# Antibody Fv design against biotin carboxyl carrier protein

The target was the biotin carboxyl carrier protein of acetyl-CoA carboxylase from Actinomycetota.

Target sequence: MSTMNAQLPGVFYRRPSPEQDPFIEEGGTVEPGQLVALIEVMKTFNEVKADRSGTISKFLLNEGDEVEAGQGIVEVDEA

Starting Fv, numbered sequentially along each chain: VH: EVQLVESGGGLIQPGGSLRLSCAASGFTLSNERMSWVRQAPGKGLEWVSVIKLKDETYYADSVKGRFTISRDNSKNTLYLQMSSLRAEDTAVYYCARGWGSVFAYWGQGTMVTVSS VL: DIQMTQSPFTLSASVGDRVTITCRASQSTNYLLNWYQQKPGKAPKLLIYANSSLFSGVPSRFSGSESGTDFTLTISSLQPEDFATYYCQQQVNHTYTFGQGTKVEIK

Predicted starting complex, target first:
Amino acid sequence: MSTMNAQLPGVFYRRPSPEQDPFIEEGGTVEPGQLVALIEVMKTFNEVKADRSGTISKFLLNEGDEVEAGQGIVEVDEA
Amino acid sequence: EVQLVESGGGLIQPGGSLRLSCAASGFTLSNERMSWVRQAPGKGLEWVSVIKLKDETYYADSVKGRFTISRDNSKNTLYLQMSSLRAEDTAVYYCARGWGSVFAYWGQGTMVTVSS
Amino acid sequence: DIQMTQSPFTLSASVGDRVTITCRASQSTNYLLNWYQQKPGKAPKLLIYANSSLFSGVPSRFSGSESGTDFTLTISSLQPEDFATYYCQQQVNHTYTFGQGTKVEIK
Repeated sequence: MSTMNAQLPGVFYRRPSPEQDPFIEEGGTVEPGQLVALIEVMKTFNEVKADRSGTISKFLLNEGDEVEAGQGIVEVDEA
Repeated sequence: EVQLVESGGGLIQPGGSLRLSCAASGFTLSNERMSWVRQAPGKGLEWVSVIKLKDETYYADSVKGRFTISRDNSKNTLYLQMSSLRAEDTAVYYCARGWGSVFAYWGQGTMVTVSS
Repeated sequence: DIQMTQSPFTLSASVGDRVTITCRASQSTNYLLNWYQQKPGKAPKLLIYANSSLFSGVPSRFSGSESGTDFTLTISSLQPEDFATYYCQQQVNHTYTFGQGTKVEIK
């Protein structure tokens, strides 16, 4: 079990737009490079991609939460 | 389909209390940022309160200390407990599902009238 | 404290007109702006989010833009169903602020 951290400070988003489903749900599997979130920085939406394989066990933030660089955003069960 | 249905509005005297409900369907309310927004008759929109993940809450200055936002995840329902009501709280109250700064989905509102 | 000032407060127009509504922030912010349409007796509907992105089902005659502290909603050719009140809105920190509204009426 490991924590994926934000690389940028900003506003956290799980959905790509107001009406679309989240990129991935808790319990979903990810591979490196897969989109899992957005962080809005200075009016620009920046993609957050998984850097490891595994299962998303828990999101630590929700839509519109402020995040700091280095802050944990998702817990991943790698094994 | 996302639906939000407000209820619990009515006529109340100044100083009274009232609880509004917003029943959500088509999504899990506890996973979303939820707000109350109100509109006095013939006036513009005014944000009232938001509840975020882990039940972190914020309020407009005009209602702080008098209103409490909450939710019951087992009923998928949002609440606004209003107390010490004033005539200026007279409004249609909407609940809304958020996406960052955006109010993407709205209910049809419930009317609260505060009058002697 | 950030204030959102819409202009004009009331606008009279004819079907087919190009309509422009301006929302001005009292100071420059890094926050995106959203636009809503509201018809009498109805809940507001999201039109434009993040300055210029159209919400699902919104006709392409609607557009949004930003220049400095001025945000603009444009209706390129007004239709009968567009007579409504329009609101701009931002979130700053943990609070949300709406403009006062612009009522678009039949000339």

Every structure and binding outcome here came from computation, not measurement.

## The acidic patch and the Phe45 surface

Trial 1 put arginine in place of VH Lys52, which formed a salt bridge with target Asp65, and alanine in place of VH Ser101, which grazed target Tyr13. Predicted affinity held about steady, and the starting design remained the incumbent, the best so far. Arginine kept the bridge and reached target Asn62, while alanine made no lasting contact. Either positive side chain seemed to suit Asp65.

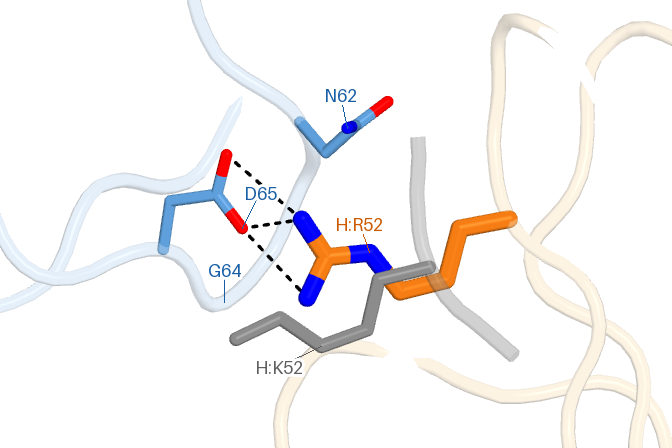
Arginine (orange) in place of VH Lys52 (gray), with target Asn62, Gly64 and Asp65 in blue. These views use one predicted model apiece and draw its polar contacts as dashes; a bond that most other predictions lack is treated as absent in the text.

Trial 2 put alanine in place of VH Tyr105, which brushed target Pro18 and Glu19, and glutamate in place of VL Leu32, which lay against target Glu40, Lys43 and Phe45. The predicted effect was much weaker binding. No reliable complex emerged, but a carboxylate beside target Glu40 may have been repelled.

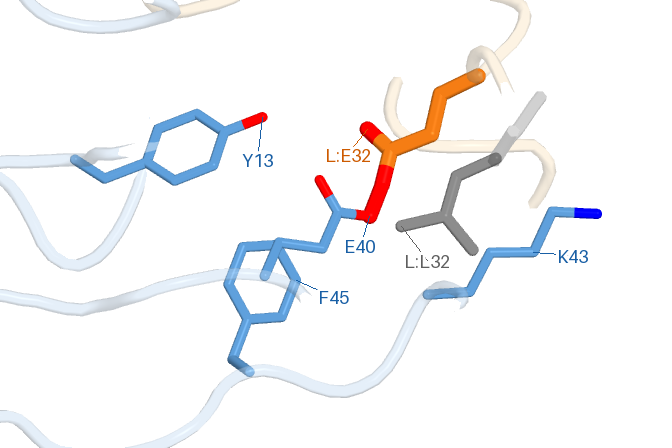
Glutamate in place of VL Leu32, with target Glu40, Lys43 and Phe45.

## The Arg15 to Glu19 loop

Trial 3 put phenylalanine in place of VH Trp99 and arginine in place of the lightly engaged VH Tyr105. The tryptophan had covered target Tyr13, Arg15 through Pro18, and Phe45, hydrogen bonding to the Arg15 and Ser17 backbone. Modelled with the target, the variant was seemingly a much weaker binder. Its placement was uncertain. Phenylalanine lacks the indole's size and hydrogen-bond donor, though either replacement could have been responsible.

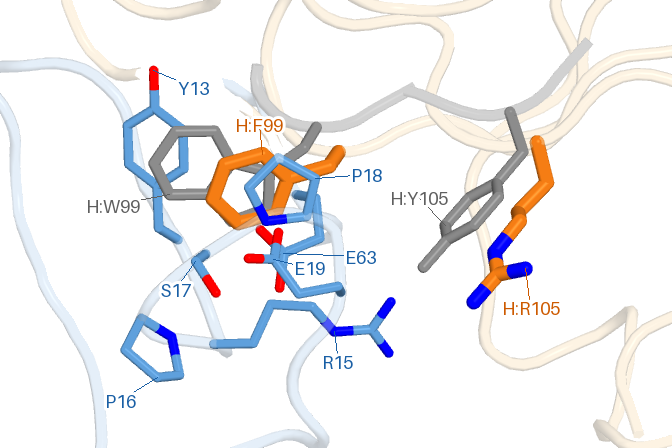
Phenylalanine in place of VH Trp99 and arginine in place of VH Tyr105, with target Tyr13 and Arg15 through Glu19.

Trial 4 put aspartate in place of VH Glu32, the salt-bridge partner of target Arg15; serine in place of VL Thr29, which grazed target Lys43; and tyrosine in place of VL Phe55, which rested on target Pro18 and Glu19. Predicted affinity declined. The model settled on no dependable pose, but the shorter aspartate may have struggled to reach Arg15.

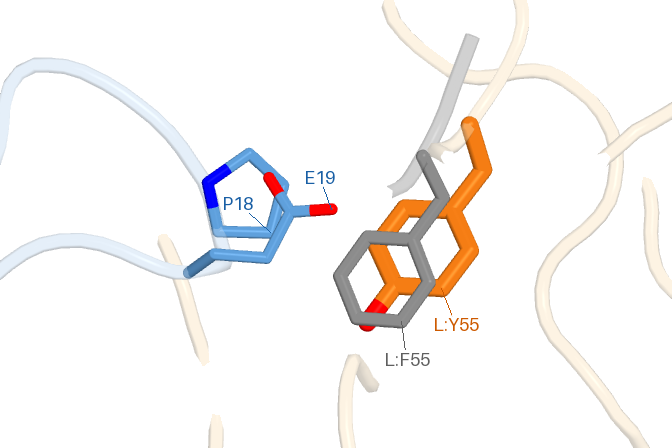
Tyrosine in place of VL Phe55, with target Pro18 and Glu19.

Trial 5 changed three residues that touched this target loop, with aspartate in place of VH Glu32, valine in place of VH Trp99 and histidine in place of VL Phe55. Binding was expected to weaken. The complex was again uncertain, though valine probably could not fill the space left by the indole.

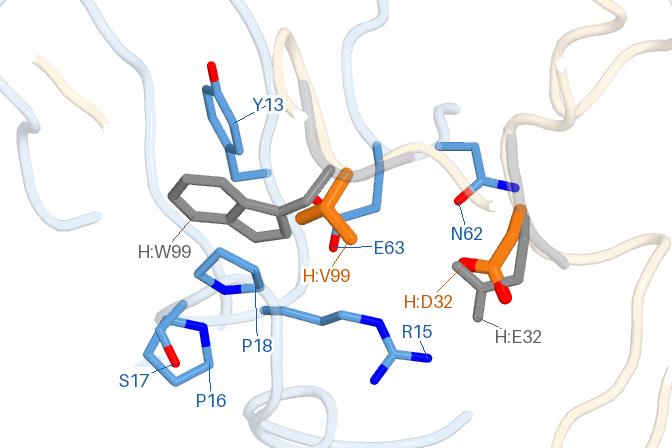
Valine in place of VH Trp99 and aspartate in place of VH Glu32, laid onto the incumbent's pose, with target Tyr13 and Arg15 through Pro18.

## The Phe59 to Asp65 stretch

Trial 6 put valine in place of VH Lys52, which paired with target Asp65, and tyrosine in place of both VH Arg97 and VL Leu32. The arginine had bonded to the target's Pro18 backbone despite the like charge of nearby Arg15, and the leucine had covered the Phe45 surface. As modelled, this variant appeared a far weaker binder. It had no trustworthy pose, and losing the salt bridge was only one possible cause.

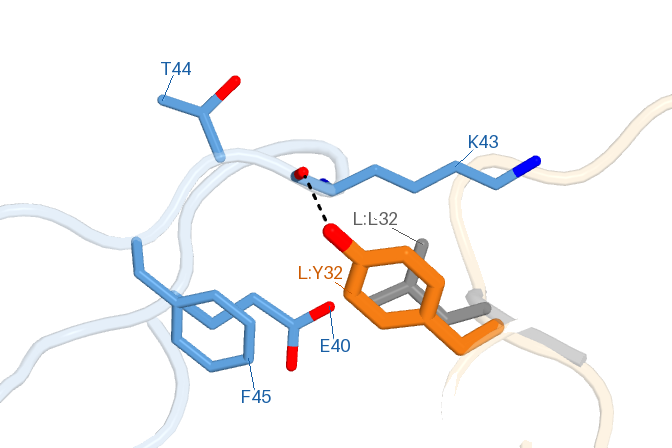
Tyrosine in place of VL Leu32, with target Glu40, Lys43, Thr44 and Phe45.

Trial 7 put aspartate in place of VH Arg33, which bonded to the target's Gly64 backbone; asparagine in place of VH Leu53, which lay against target Leu61 and Asn62; and methionine in place of VH Val102, which brushed target Pro18. Computed affinity fell sharply. The geometry was unresolved, but an acid near target Glu63 and Asp65 was plausibly unfavorable.

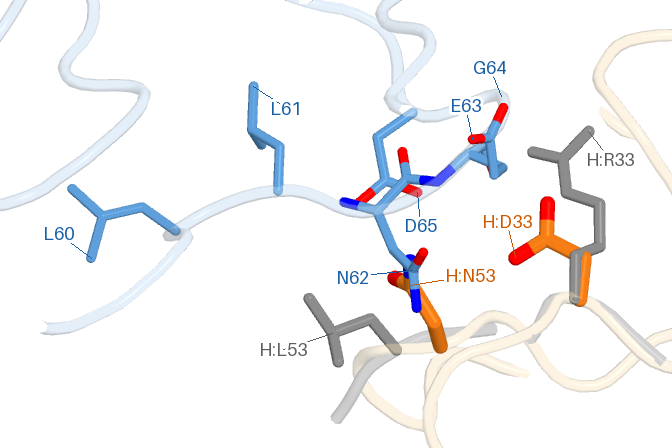
Asparagine in place of VH Leu53 and aspartate in place of VH Arg33, laid onto the incumbent's pose, with target Leu60 through Asp65.

Trial 8 put tyrosine in place of VH Leu53, beside target Leu61 and Asn62; aspartate in place of VL Asn30, which touched target Met42; and phenylalanine in place of VL Leu32, on the Phe45 surface. The predicted effect was stronger binding, and all three replacements entered the incumbent.

The tyrosine spread across target Phe59 through Asn62 and hydrogen bonded to the Phe59 backbone. The phenylalanine kept leucine's partners, the aspartate only skimmed target Met42 and Lys43, and VH Ala104 came against target Pro18. Tyrosine's broad ring and hydroxyl offered a plausible explanation, although their contribution was not isolated.

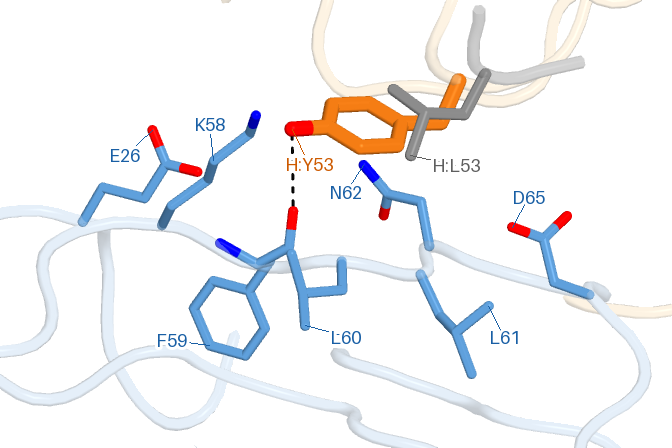
Tyrosine in place of VH Leu53, with target Lys58 through Asn62.

## Around Pro18, Glu19 and Lys43

Trial 9 put threonine in place of VL Ser52, which had no stable contact, and serine in place of VL Phe55, which rested on target Pro18 and Glu19. The modelled variant was seemingly a stronger binder and became the incumbent. Threonine stayed out of contact, while the new serine and the VL Ser56 backbone hydrogen bonded to Glu19. VH Arg97 lost its bond to Pro18. The target's glutamate may have preferred a small polar donor to a ring.

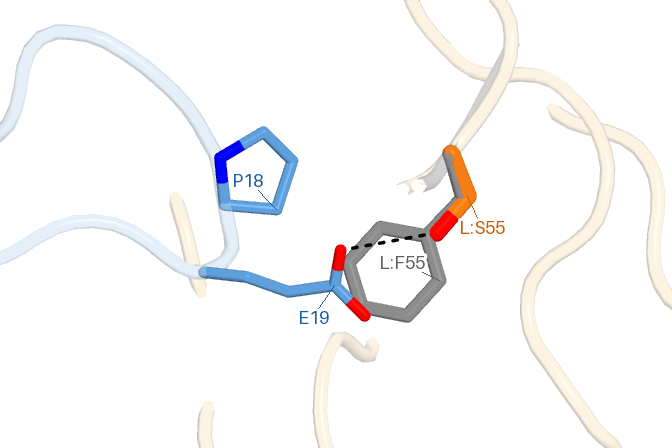
Serine in place of VL Phe55, with target Pro18 and Glu19.

Trial 10 put tryptophan in place of both VH Arg97, near target Arg15, and VL Thr29, whose backbone bonded to target Lys43. It also put aspartate in place of VH Val102, which now pressed on target Pro18. Predicted affinity dropped steeply. No credible pose was found; crowding by the indoles or a charge against the proline could have contributed.

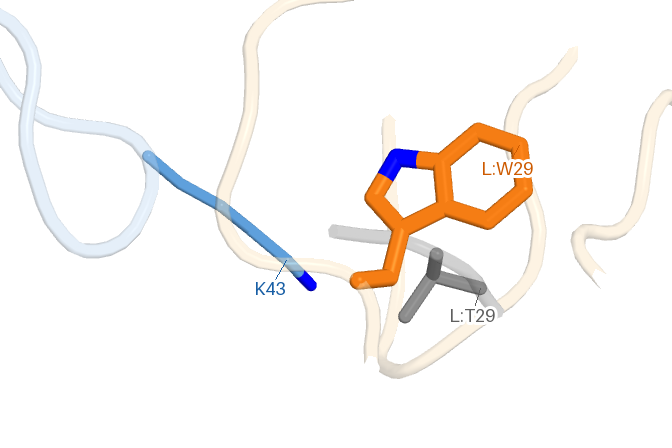
Tryptophan in place of VL Thr29, with target Lys43.

Trial 11 put arginine in place of VH Ser30, which had no lasting contact; serine in place of VH Ala104, against target Pro18; and serine in place of VL Thr29, bonded to target Lys43. Binding was expected to strengthen, and the variant became the incumbent.

VH Ser104 kept the packing and added a hydrogen bond to the Pro18 backbone, VL Ser29 retained its backbone bond, and the arginine stayed unengaged. Elsewhere, VH Arg33 bonded to the target's Glu63 backbone and formed a salt bridge with Asp65, and VH Lys52 recovered its own bridge, which had lapsed. These polar contacts may together have explained the gain.

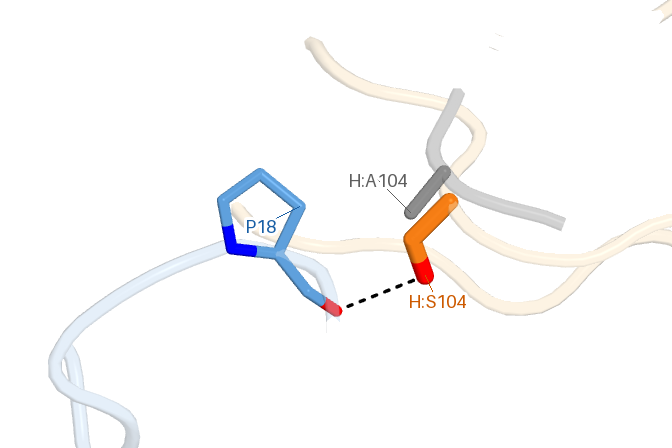
Serine in place of VH Ala104, with target Pro18.

Trial 12 put threonine in place of VL Ser29, bonded to target Lys43; valine in place of VL Phe32, which covered target Glu40, Lys43 and Phe45; and lysine in place of VL Ala50, which grazed Phe45. The modelled variant looked a much weaker binder. Lysine paired with Glu40 and lay against Phe45, but neither threonine nor valine held contact. The new salt bridge apparently could not make up for those losses.

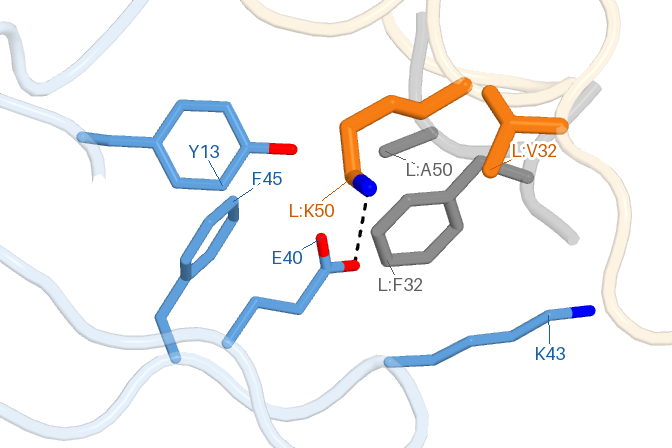
Valine in place of VL Phe32 and lysine in place of VL Ala50, with target Glu40, Lys43 and Phe45.

## The VH loops around Asn62 and Pro18

Trial 13 put arginine in place of VH Tyr53, which bonded to the target's Phe59 and Leu60 backbone; valine in place of VH Gly100, which skimmed target Tyr13, Glu63 and Gly64; and tryptophan in place of VH Tyr105, which bonded to the target's Glu19 backbone. Computed affinity declined greatly. Arginine touched only target Leu61, and tryptophan met Glu19 without the bond. Valine gained packing, yet the Asp65 salt bridges disappeared, suggesting that added bulk had shifted the interface.

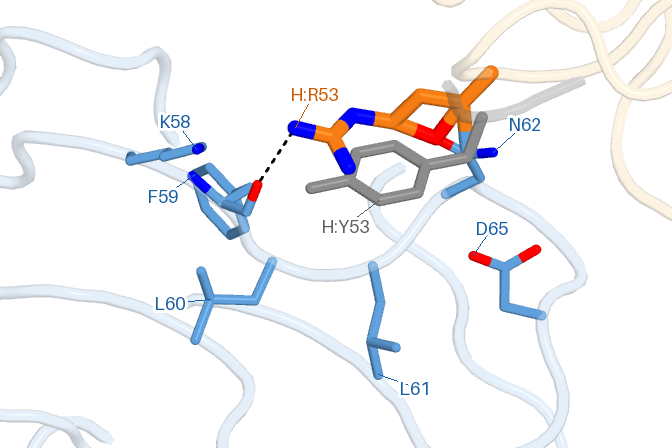
Arginine in place of VH Tyr53, with target Lys58 through Asn62 and Asp65.

Trial 14 put threonine in place of VH Glu32, paired with target Arg15; tyrosine in place of VH Arg33, which held target Glu63 through Asp65; and serine in place of VH Gly98, which brushed Glu63. The expected effect was far weaker binding. Tyrosine hydrogen bonded to Asp65, but threonine scarcely reached Arg15, serine found no stable partner, and VH Lys52 lost its bridge. Neutral contacts seemed poor substitutes for the charge pairs.

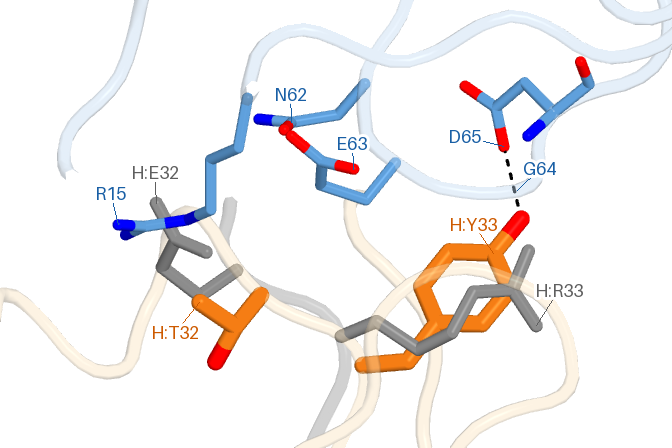
Tyrosine in place of VH Arg33 and threonine in place of VH Glu32, with target Arg15 and Asn62 through Asp65.

Trial 15 put leucine in place of VH Tyr53, which engaged target Phe59 through Asn62; isoleucine in place of VH Val102, against target Pro18; and glutamine in place of VL Asp30, which grazed target Lys43. As modelled, the variant was seemingly a much weaker binder. Packing largely persisted and glutamine made only glancing contacts, but the tyrosine's backbone bonds were gone, as was the bond from VH Tyr105 to target Glu19. This fitted a role for the hydroxyl of VH Tyr53.

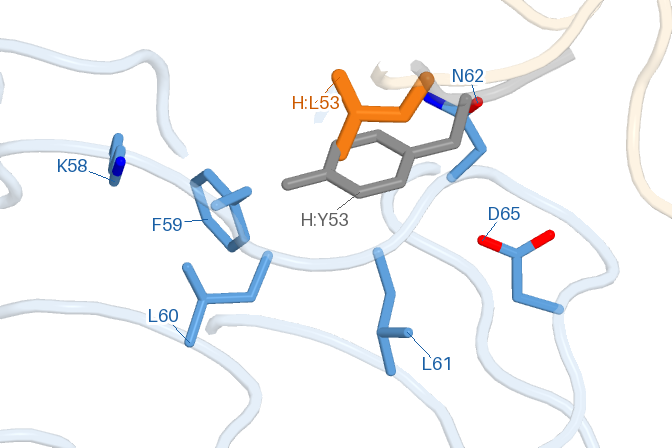
Leucine in place of VH Tyr53, with target Lys58 through Asn62.

Trial 16 put threonine in place of VH Asn31, whose backbone bonded to target Asn62, and asparagine in place of VH Ser104, bonded to target Pro18. Predicted affinity fell sharply. Both replacements kept those contacts and threonine added a bond to Asn62, so the local contacts did not explain the result. VH Tyr53, Arg97 and Tyr105 lost bonds to the target backbone, perhaps through a shift in the pose.

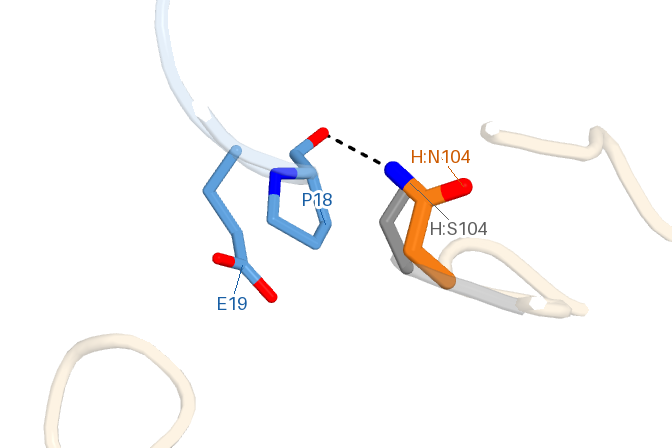
Asparagine in place of VH Ser104, with target Pro18 and Glu19.

## The whole interface

The best design came from trial 11 and also carried the replacements of trials 8 and 9. It was predicted to bind far more strongly than the starting Fv.

Final sequence: VH: EVQLVESGGGLIQPGGSLRLSCAASGFTLRNERMSWVRQAPGKGLEWVSVIKYKDETYYADSVKGRFTISRDNSKNTLYLQMSSLRAEDTAVYYCARGWGSVFSYWGQGTMVTVSS VL: DIQMTQSPFTLSASVGDRVTITCRASQSSDYFLNWYQQKPGKAPKLLIYANTSLSSGVPSRFSGSESGTDFTLTISSLQPEDFATYYCQQQVNHTYTFGQGTKVEIK

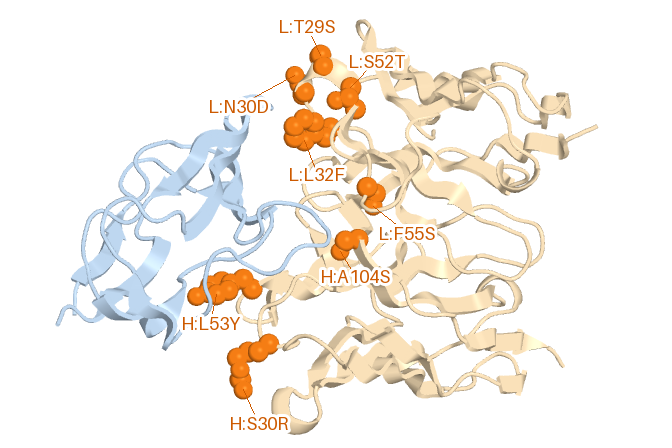
The final complex, with the target pale blue, the Fv pale orange and side chains that differ from the start as orange spheres.

The predictions favored aromatic side chains at three sites: VH Trp99 across target Tyr13 and Arg15 through Pro18, VH Tyr53 bonded to the target's Phe59 and Leu60 backbone, and VL Phe32 on target Glu40, Lys43 and Phe45. They also favored complementary charges, with VH Glu32 facing target Arg15, VH Arg33 and Lys52 facing target Asp65, and the unvaried VL Glu66 facing target Lys43. Small hydrogen-bond donors at VH 104 and VL 55 suited target Pro18 and Glu19.

Because every trial combined replacements, these preferences were inferences. The predictions argued against shrinking the three aromatics, removing the VH charge pairs, placing acids at VL 32, VH 33 or VH 102, putting rings at VH 97, and adding bulk at VH 100 or VH 104. They favored keeping the existing salt bridges and backbone hydrogen bonds over gaining a local contact at their expense.